The binder covered a largely polar surface of a DUF4248 domain-containing protein from Bacteroides. Helices rich in serine, lysine and arginine formed the middle of this surface, and the flanking loops presented a tyrosine, a glutamine and an isoleucine, among other residues.

Target sequence: MNNNEPAAEHYSINGFKYFSELAKEYFPDLANASSASKKMRKRIKADKTLNEQLAAAYYTCQTIDISPEMQLILYRHWGPPHIDLPTNV

Starting sequence of the 90-residue minibinder: MSEEERRRAEEEAERRIRKGDERADRLIERLREAGLSPRGLHRWEHPLADLFAISGLDDPEEDAQNRRRLQAAFEAAEEEVEELRRRRNQ

Folding the sequences together gives this model.
């Protein structure tokens, strides 16, 4: 269990990313990017702590380019999005 | 409010999103046919999707601003299609 964390999975934040792109990563079951973006925006609005932390990083309800800082805040709240990662040892 | 009224409102909202997605899809296809690279298509697809997601907000003033942003994005994409076509015709 604990032996897998440092070697097995990586999540990289590499500059700005589109909000809907990240939303599809967090909600891959939704059919399109606009539905995922809407769901993600609603989830942020409903979570007061997350919303306040993102707002401190200049997130607004109109944000479409999501900064590395915003991505890190989301990672801390929700963990990494569900994506396949290299497993090289 | 009745469950029937809530269900009908949800169906109308989903229909509106689907229409916007169809318009965006047609524009993305025109860009692809004109020769835009996969990276270029990515840079159009996601901002349009985000603008559609934002455009349903409850604030009328922000909704109007979002519609203007979306219209400007469509106009810019149309200009890109025409520019790509001009290059192919030369």
């Amino acid at each position: 269990m604990n032996n897998n964390e440092p070697a097995a999975e990586h999540y990289s934040i590499n500059g700005f990313k589109y909000f809907s792109e990240l939303a599809k990563e967090y909600f891959p079951d939704l059919a399109n990017a606009s539905s995922a973006s809407k769901k993600m925006r609603k989830r942020i609005k409903a979570d007061k702590t997350l919303n306040e932390q993102l707002a401190a990083a200049y997130y607004t309800c109109q944000t479409i380019d999501i900064s590395p800082e915003m991505q890190l805040i989301l990672y801390r709240h929700w963990g990494p999005p569900h994506i396949d990662l290299p497993t090289n040892v | 409010m009745s469950e029937e009224e809530r269900r009908r409102a949800e169906e109308e909202a989903e229909r509106r999103i689907r229409k916007g997605d169809e318009r965006a899809d047609r524009l993305i296809e025109r860009l692809r046919e004109a020769g835009l690279s996969p990276r270029g298509l990515h840079r159009w697809e996601h901002p349009l999707a985000d603008l559609f997601a934002i455009s349903g907000l409850d604030d009328p003033e922000e909704d109007a601003q979002n519609r203007r942003r979306l219209q400007a994005a469509f106009e810019a994409a149309e200009e890109e299609v025409e520019e790509l076509r001009r290059r192919r015709n030369q």

Each candidate carried one mutation and was compared with the parent sequence, meaning the best design up to that point. All structures and effects on binding were computed, and none was tested by experiment.

## Candidate 1

Once A to P at position 53 was introduced, the predicted interaction with the target was severely undermined. The alanine, in binder helix 2, had rested against target S34, S37 and K38, whereas the variant could not be placed reliably. Proline lacks a backbone amide hydrogen and probably distorted the helix here.

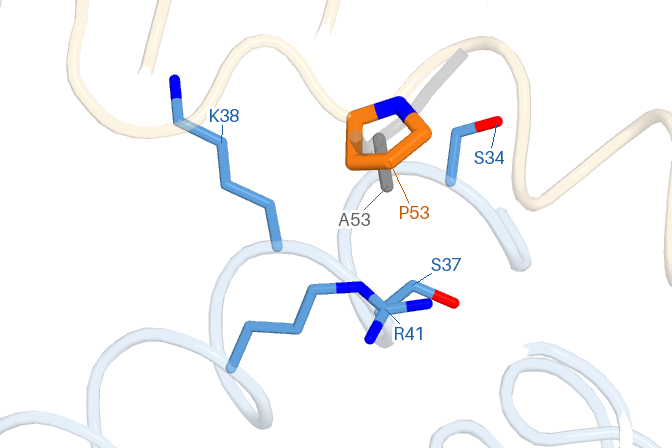
A to P at position 53 near target S34, S37, K38 and R41, with the old side chain gray, the new one orange and target residues blue. The close-ups each come from a single predicted structure, whose polar contacts are dashed; the description keeps to bonds found in a majority of the models.

## Candidate 2

Carrying I to Y at position 54, the binder was predicted to interact far more weakly than the parent sequence. The helix 2 isoleucine had lain against target R41 and Q62. No dependable binding arrangement emerged with tyrosine, whose ring may have been too bulky for that space.

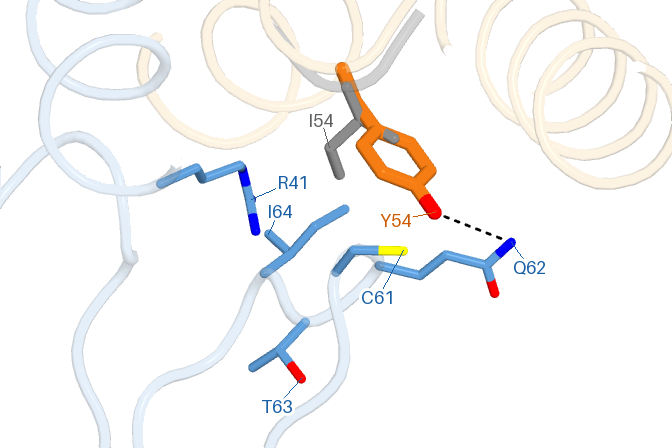
I to Y at position 54, with target R41 and C61 through I64.

## Candidate 3

The binder was modified through I to D at position 54, and its predicted affinity fell sharply. The modeled complex became uncertain. Although aspartate could in principle pair with target R41, its short, charged side chain probably could not replace the nonpolar contact of isoleucine with R41 and Q62.

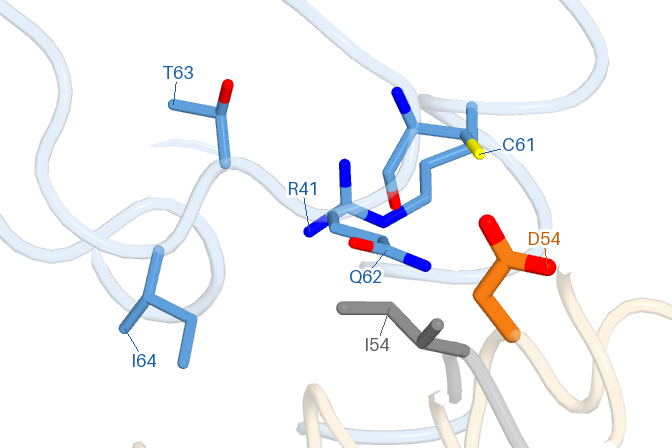
I to D at position 54, beside target R41 and C61 through I64.

## Candidate 4

The variant with G to V at position 56 was predicted to bind better and became the parent sequence. The loop glycine had made no consistent target contact, while valine lay against target K38, and binder A53 lost its contact with target S34. The gain plausibly came from covering the hydrocarbon portion of the lysine side chain.

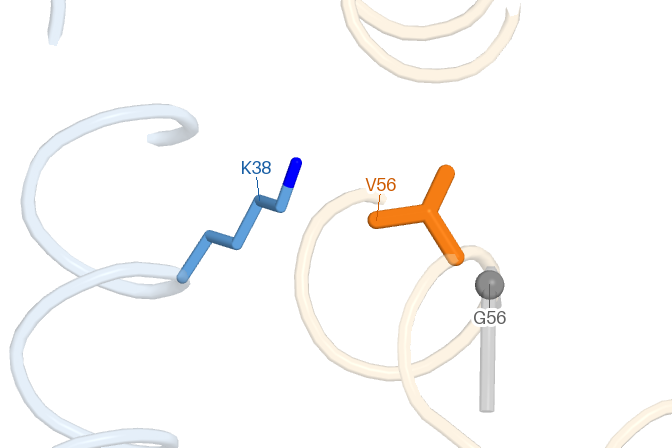
G to V at position 56, next to target K38.

## Candidate 5

With N to G at position 66, the modeled interface was likely better than that of the parent sequence, and the mutation was retained. The helix 3 asparagine had hydrogen-bonded to target Q62, which glycine only grazed. However, binder E62 gained contact with target C61 and a backbone hydrogen bond to target Q62, and binder Q65 also met that glutamine. Binder L51 lost its packing against target I64. Removing the asparagine may have let its neighbors settle against the target loop.

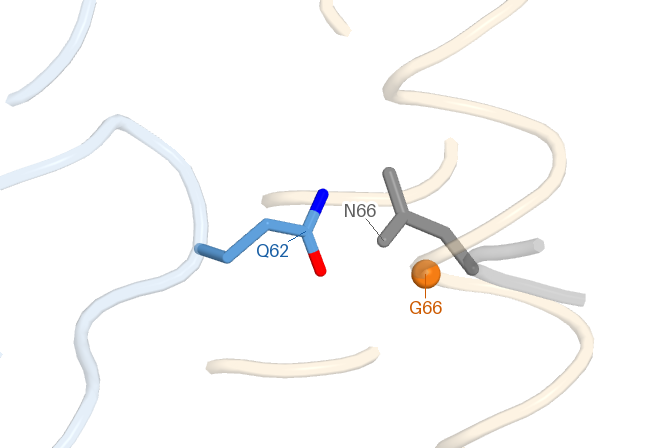
N to G at position 66, with target Q62.

## Candidate 6

Predicted engagement of the target waned greatly with R to T at position 69. From helix 3, arginine had hydrogen-bonded to both the backbone and the side chain of target Q62. Threonine made no lasting contact, presumably because it was too short to span the gap.

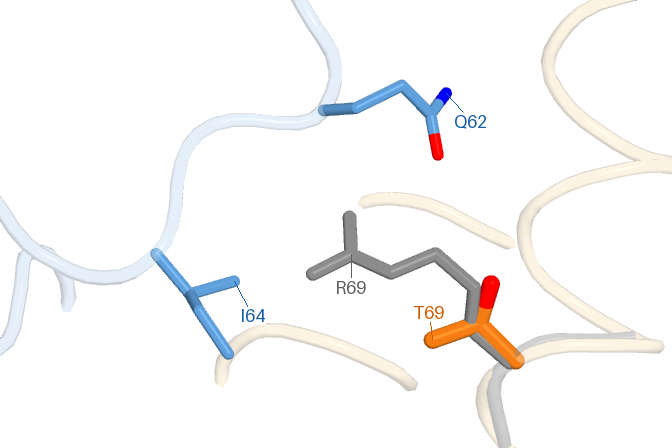
R to T at position 69, near target Q62 and I64.

## Candidate 7

Once I to R at position 54 was made, the computed interaction was much weaker. The isoleucine contacts with target R41 and Q62 gave way to an unreliable placement of the binder. A long, positive side chain beside target R41 may have caused both crowding and repulsion.

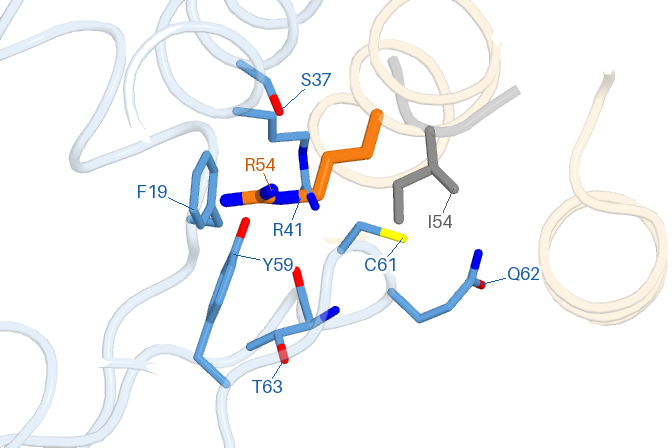
I to R at position 54, overlaid on the earlier design's pose, among target residues including F19, S37, R41 and Q62.

## Candidate 8

Carrying P to I at position 47, the binder formed a stronger predicted interaction, and this variant became the parent sequence. Proline had touched target Y18 from helix 2, whereas isoleucine met target I64. Binder R43 took up contact with Y18, and binder H46 lost a hydrogen bond to the backbone of target E21. Either the new nonpolar pairing or release from the backbone constraint of proline could have helped.

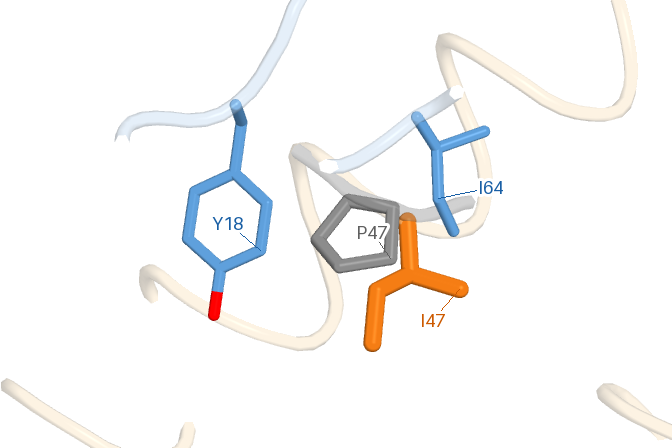
P to I at position 47, with target Y18 and I64.

## Candidate 9

The binder was altered through H to Y at position 42, and its predicted affinity held steady, so histidine was kept. Both helix 2 side chains lay against target Y18 and hydrogen-bonded to target E21, with tyrosine also packing against the glutamate. Either ring, bearing a hydrogen-bond donor, appeared adequate.

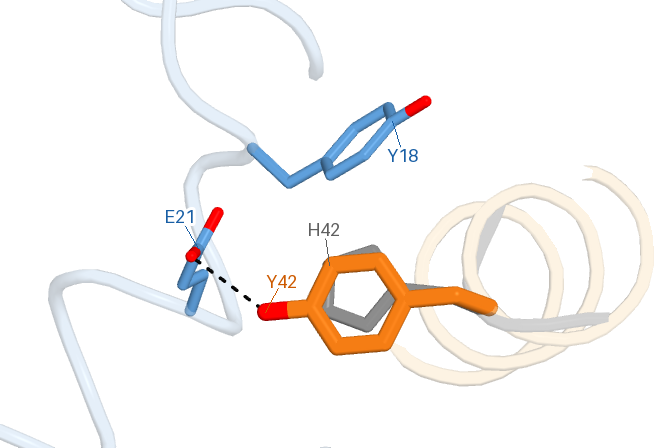
H to Y at position 42, beside target Y18 and E21.

## Candidate 10

The variant with L to A at position 51 was predicted to bind far worse and was dropped. The helix 2 leucine had only brushed target I64, and alanine made no stable contact. Elsewhere, binder E62 and R69 lost hydrogen bonds to target Q62, although E62 gained a salt bridge with target K45. The direct contact seemed too slight to explain the loss, so leucine may have helped to position helix 3.

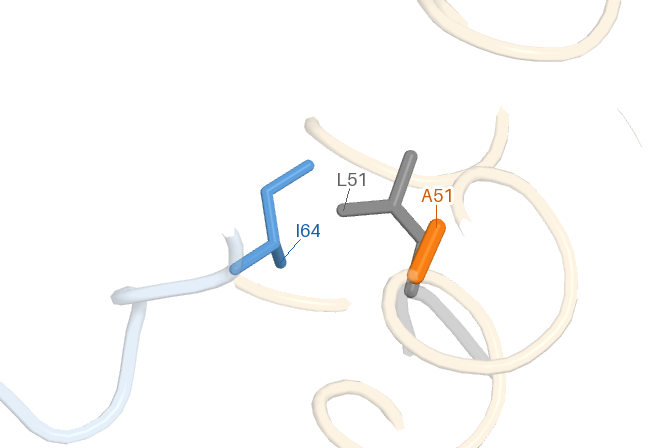
L to A at position 51, near target I64.

## Candidate 11

With D to N at position 21, the modeled interface was likely equal to that of the parent sequence, which was retained. Both residues hydrogen-bonded from helix 1 to target N32 and S34, suggesting that these neutral partners did not require a negative charge.

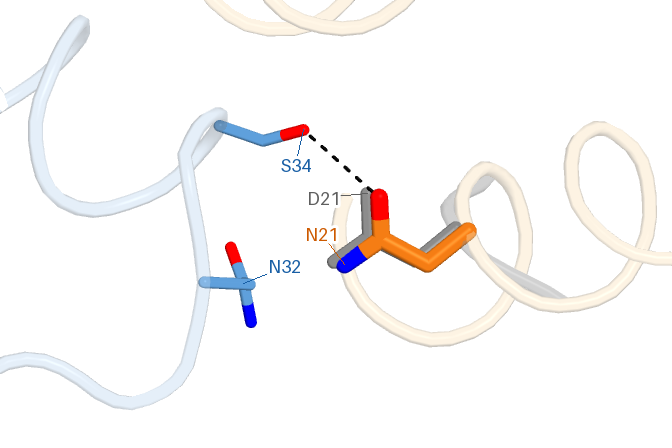
D to N at position 21, with target N32 and S34.

## Candidate 12

Predicted engagement of the target persisted essentially unchanged with I to T at position 47, and isoleucine stayed. Threonine traded packing against target I64 for glancing contacts with target Y18 and I64, while binder H46 regained its hydrogen bond to the backbone of target E21. The earlier gain here may therefore have owed more to removing proline than to adding a nonpolar contact.

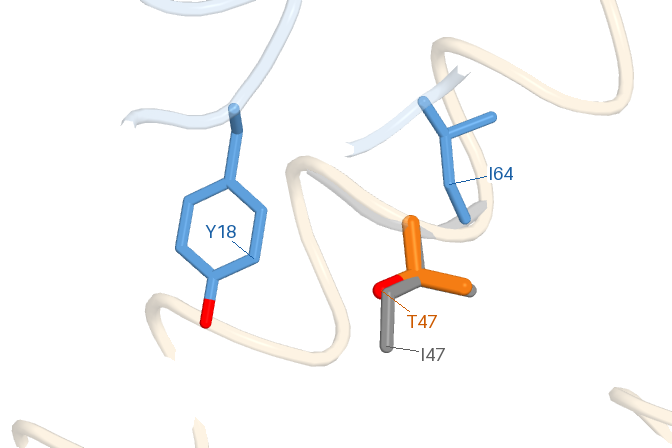
I to T at position 47, beside target Y18 and I64.

## Candidate 13

Once G to T at position 66 was made, the predicted interaction was preserved at about the same level, and glycine was kept. Threonine hydrogen-bonded to target Q62, which glycine had scarcely reached. Binder E62 lost its backbone hydrogen bond to that glutamine, and binder D58 lost a salt bridge with target K42, so the changes may have offset one another.

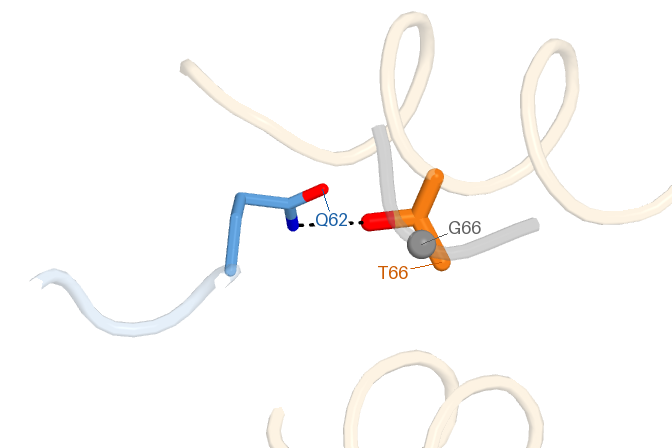
G to T at position 66, next to target Q62.

## Candidate 14

Carrying I to R at position 54, now alongside binder I47, the design again formed a far weaker predicted interaction than the parent sequence. No trustworthy arrangement replaced the packing against target R41 and Q62. The change at position 47 had apparently done nothing to accommodate arginine.

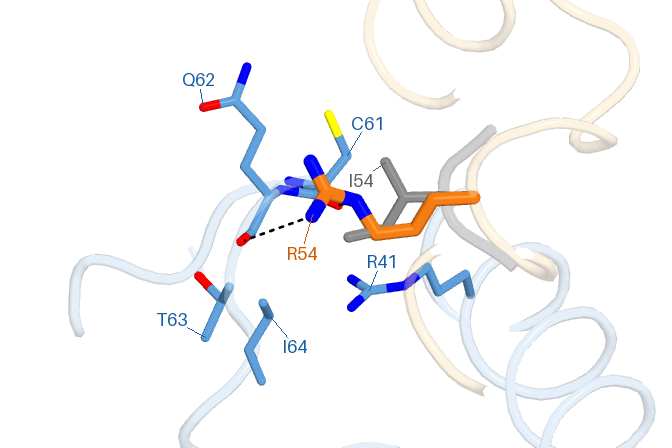
I to R at position 54, with target R41 and C61 through I64.

## Candidate 15

The binder was modified through D to P at position 50, and its predicted affinity fell steeply. The helix 2 aspartate had hydrogen-bonded to target S37 and to the backbone and side chain of target S20. It had also formed a salt bridge with target R41 and touched target F19, S20 and I64. The variant had no well-defined placement, probably because proline removed this polar network and strained the helix.

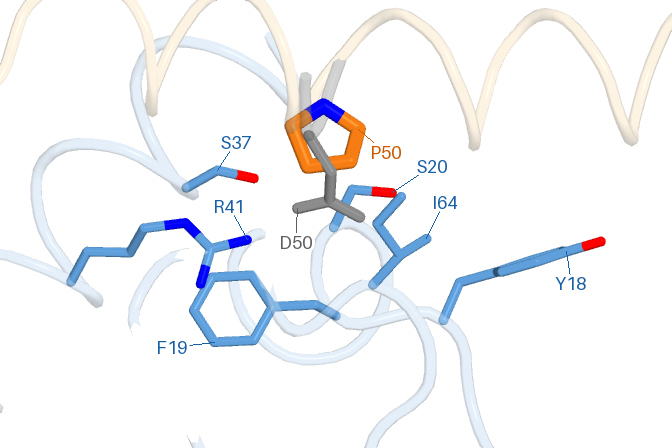
D to P at position 50, among target Y18, F19, S20, S37, R41 and I64.

## Candidate 16

The variant with F to I at position 52 was predicted to bind better and was carried forward. Phenylalanine had made no persistent target contact, whereas isoleucine lay against target S34, and binder H46 recovered its hydrogen bond to the backbone of target E21. The smaller, branched side chain may have allowed helix 2 to seat more closely.

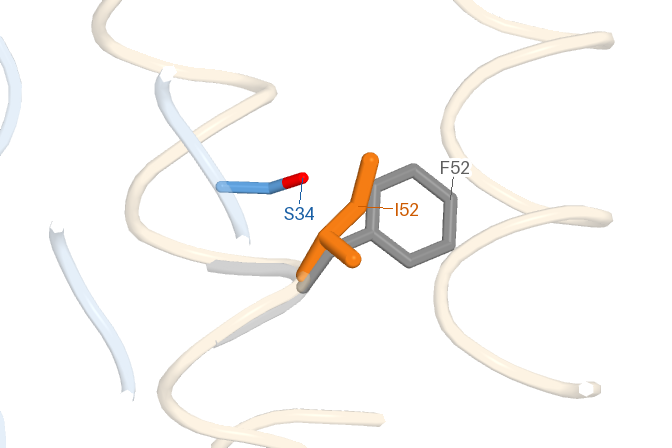
F to I at position 52, near target S34.

## Candidate 17

With I to Y at position 54 in the updated parent sequence, the modeled interface was likely worse. Tyrosine kept contact with target Q62, added a hydrogen bond to it and reached target C61, but left target R41. Binder L51 replaced I47 against target I64, binder Q65 gained a hydrogen bond to target Q62, and binder H46 and E62 each lost a hydrogen bond. The penalty was milder than in candidate 2, yet the new contacts apparently did not repay those lost.

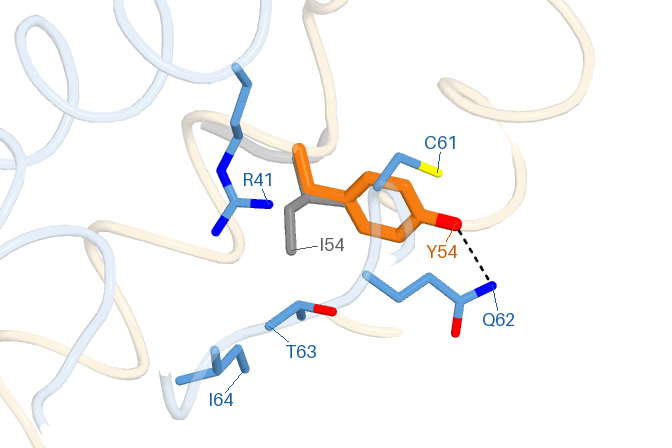
I to Y at position 54, beside target R41 and C61 through I64.

## Candidate 18

Predicted engagement of the target waned sharply with D to T at position 50. Threonine retained the hydrogen bonds to target S20 and contact with target I64, but lost the salt bridge to R41, the hydrogen bond to S37 and packing against F19 and S20. Binder E10, I17 and L51 gained target contacts, while binder H46, I47 and D58 lost some. A hydroxyl seemed unable to replace a carboxylate that linked several target residues at once.

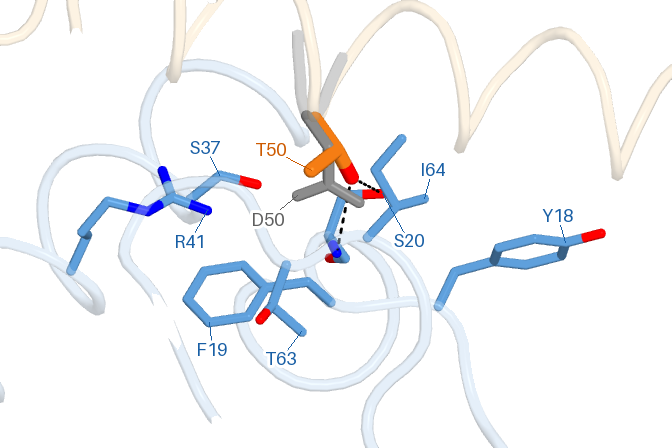
D to T at position 50, among target residues including F19, S20, S37, R41 and I64.

## Best design and target preferences

Candidate 16 was the best design overall and was predicted to bind far better than the start, with a confidently modeled interface. It combined P to I at position 47, F to I at position 52, G to V at position 56 and N to G at position 66.

Final sequence: MSEEERRRAEEEAERRIRKGDERADRLIERLREAGLSPRGLHRWEHILADLIAISVLDDPEEDAQGRRRLQAAFEAAEEEVEELRRRRNQ

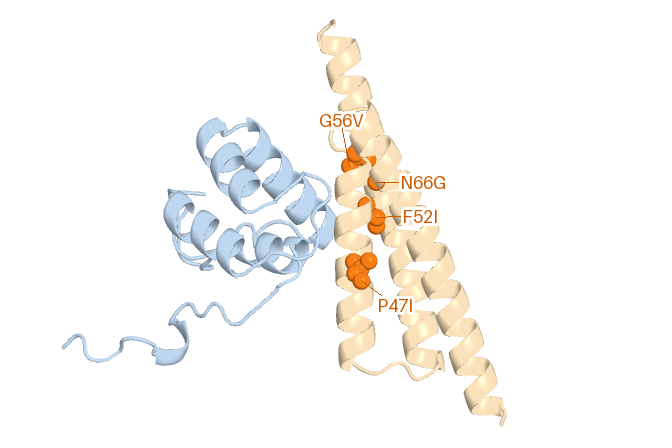
The final complex, with the target pale blue, the binder pale orange and side chains that differ from the start shown as orange spheres.

The predictions favored an interface built around binder helix 2. It called for aspartate at position 50 to link target S20, S37 and R41, alanine rather than proline at 53, and isoleucine at 54 against target R41 and Q62. Leucine at 51 appeared to provide support, and the long arginine at 69 supplied hydrogen bonds to target Q62.

Around this core, the predictions favored branched nonpolar residues at binder positions 52 and 56, against target S34 and K38 respectively. They accepted isoleucine or threonine at 47, glycine or threonine at 66, histidine or tyrosine at 42, and aspartate or asparagine at 21. They disfavored proline at 47, 50 or 53, asparagine at 66, threonine at 50, shortened side chains at 51 or 69, and charged or bulky aromatic residues at 54.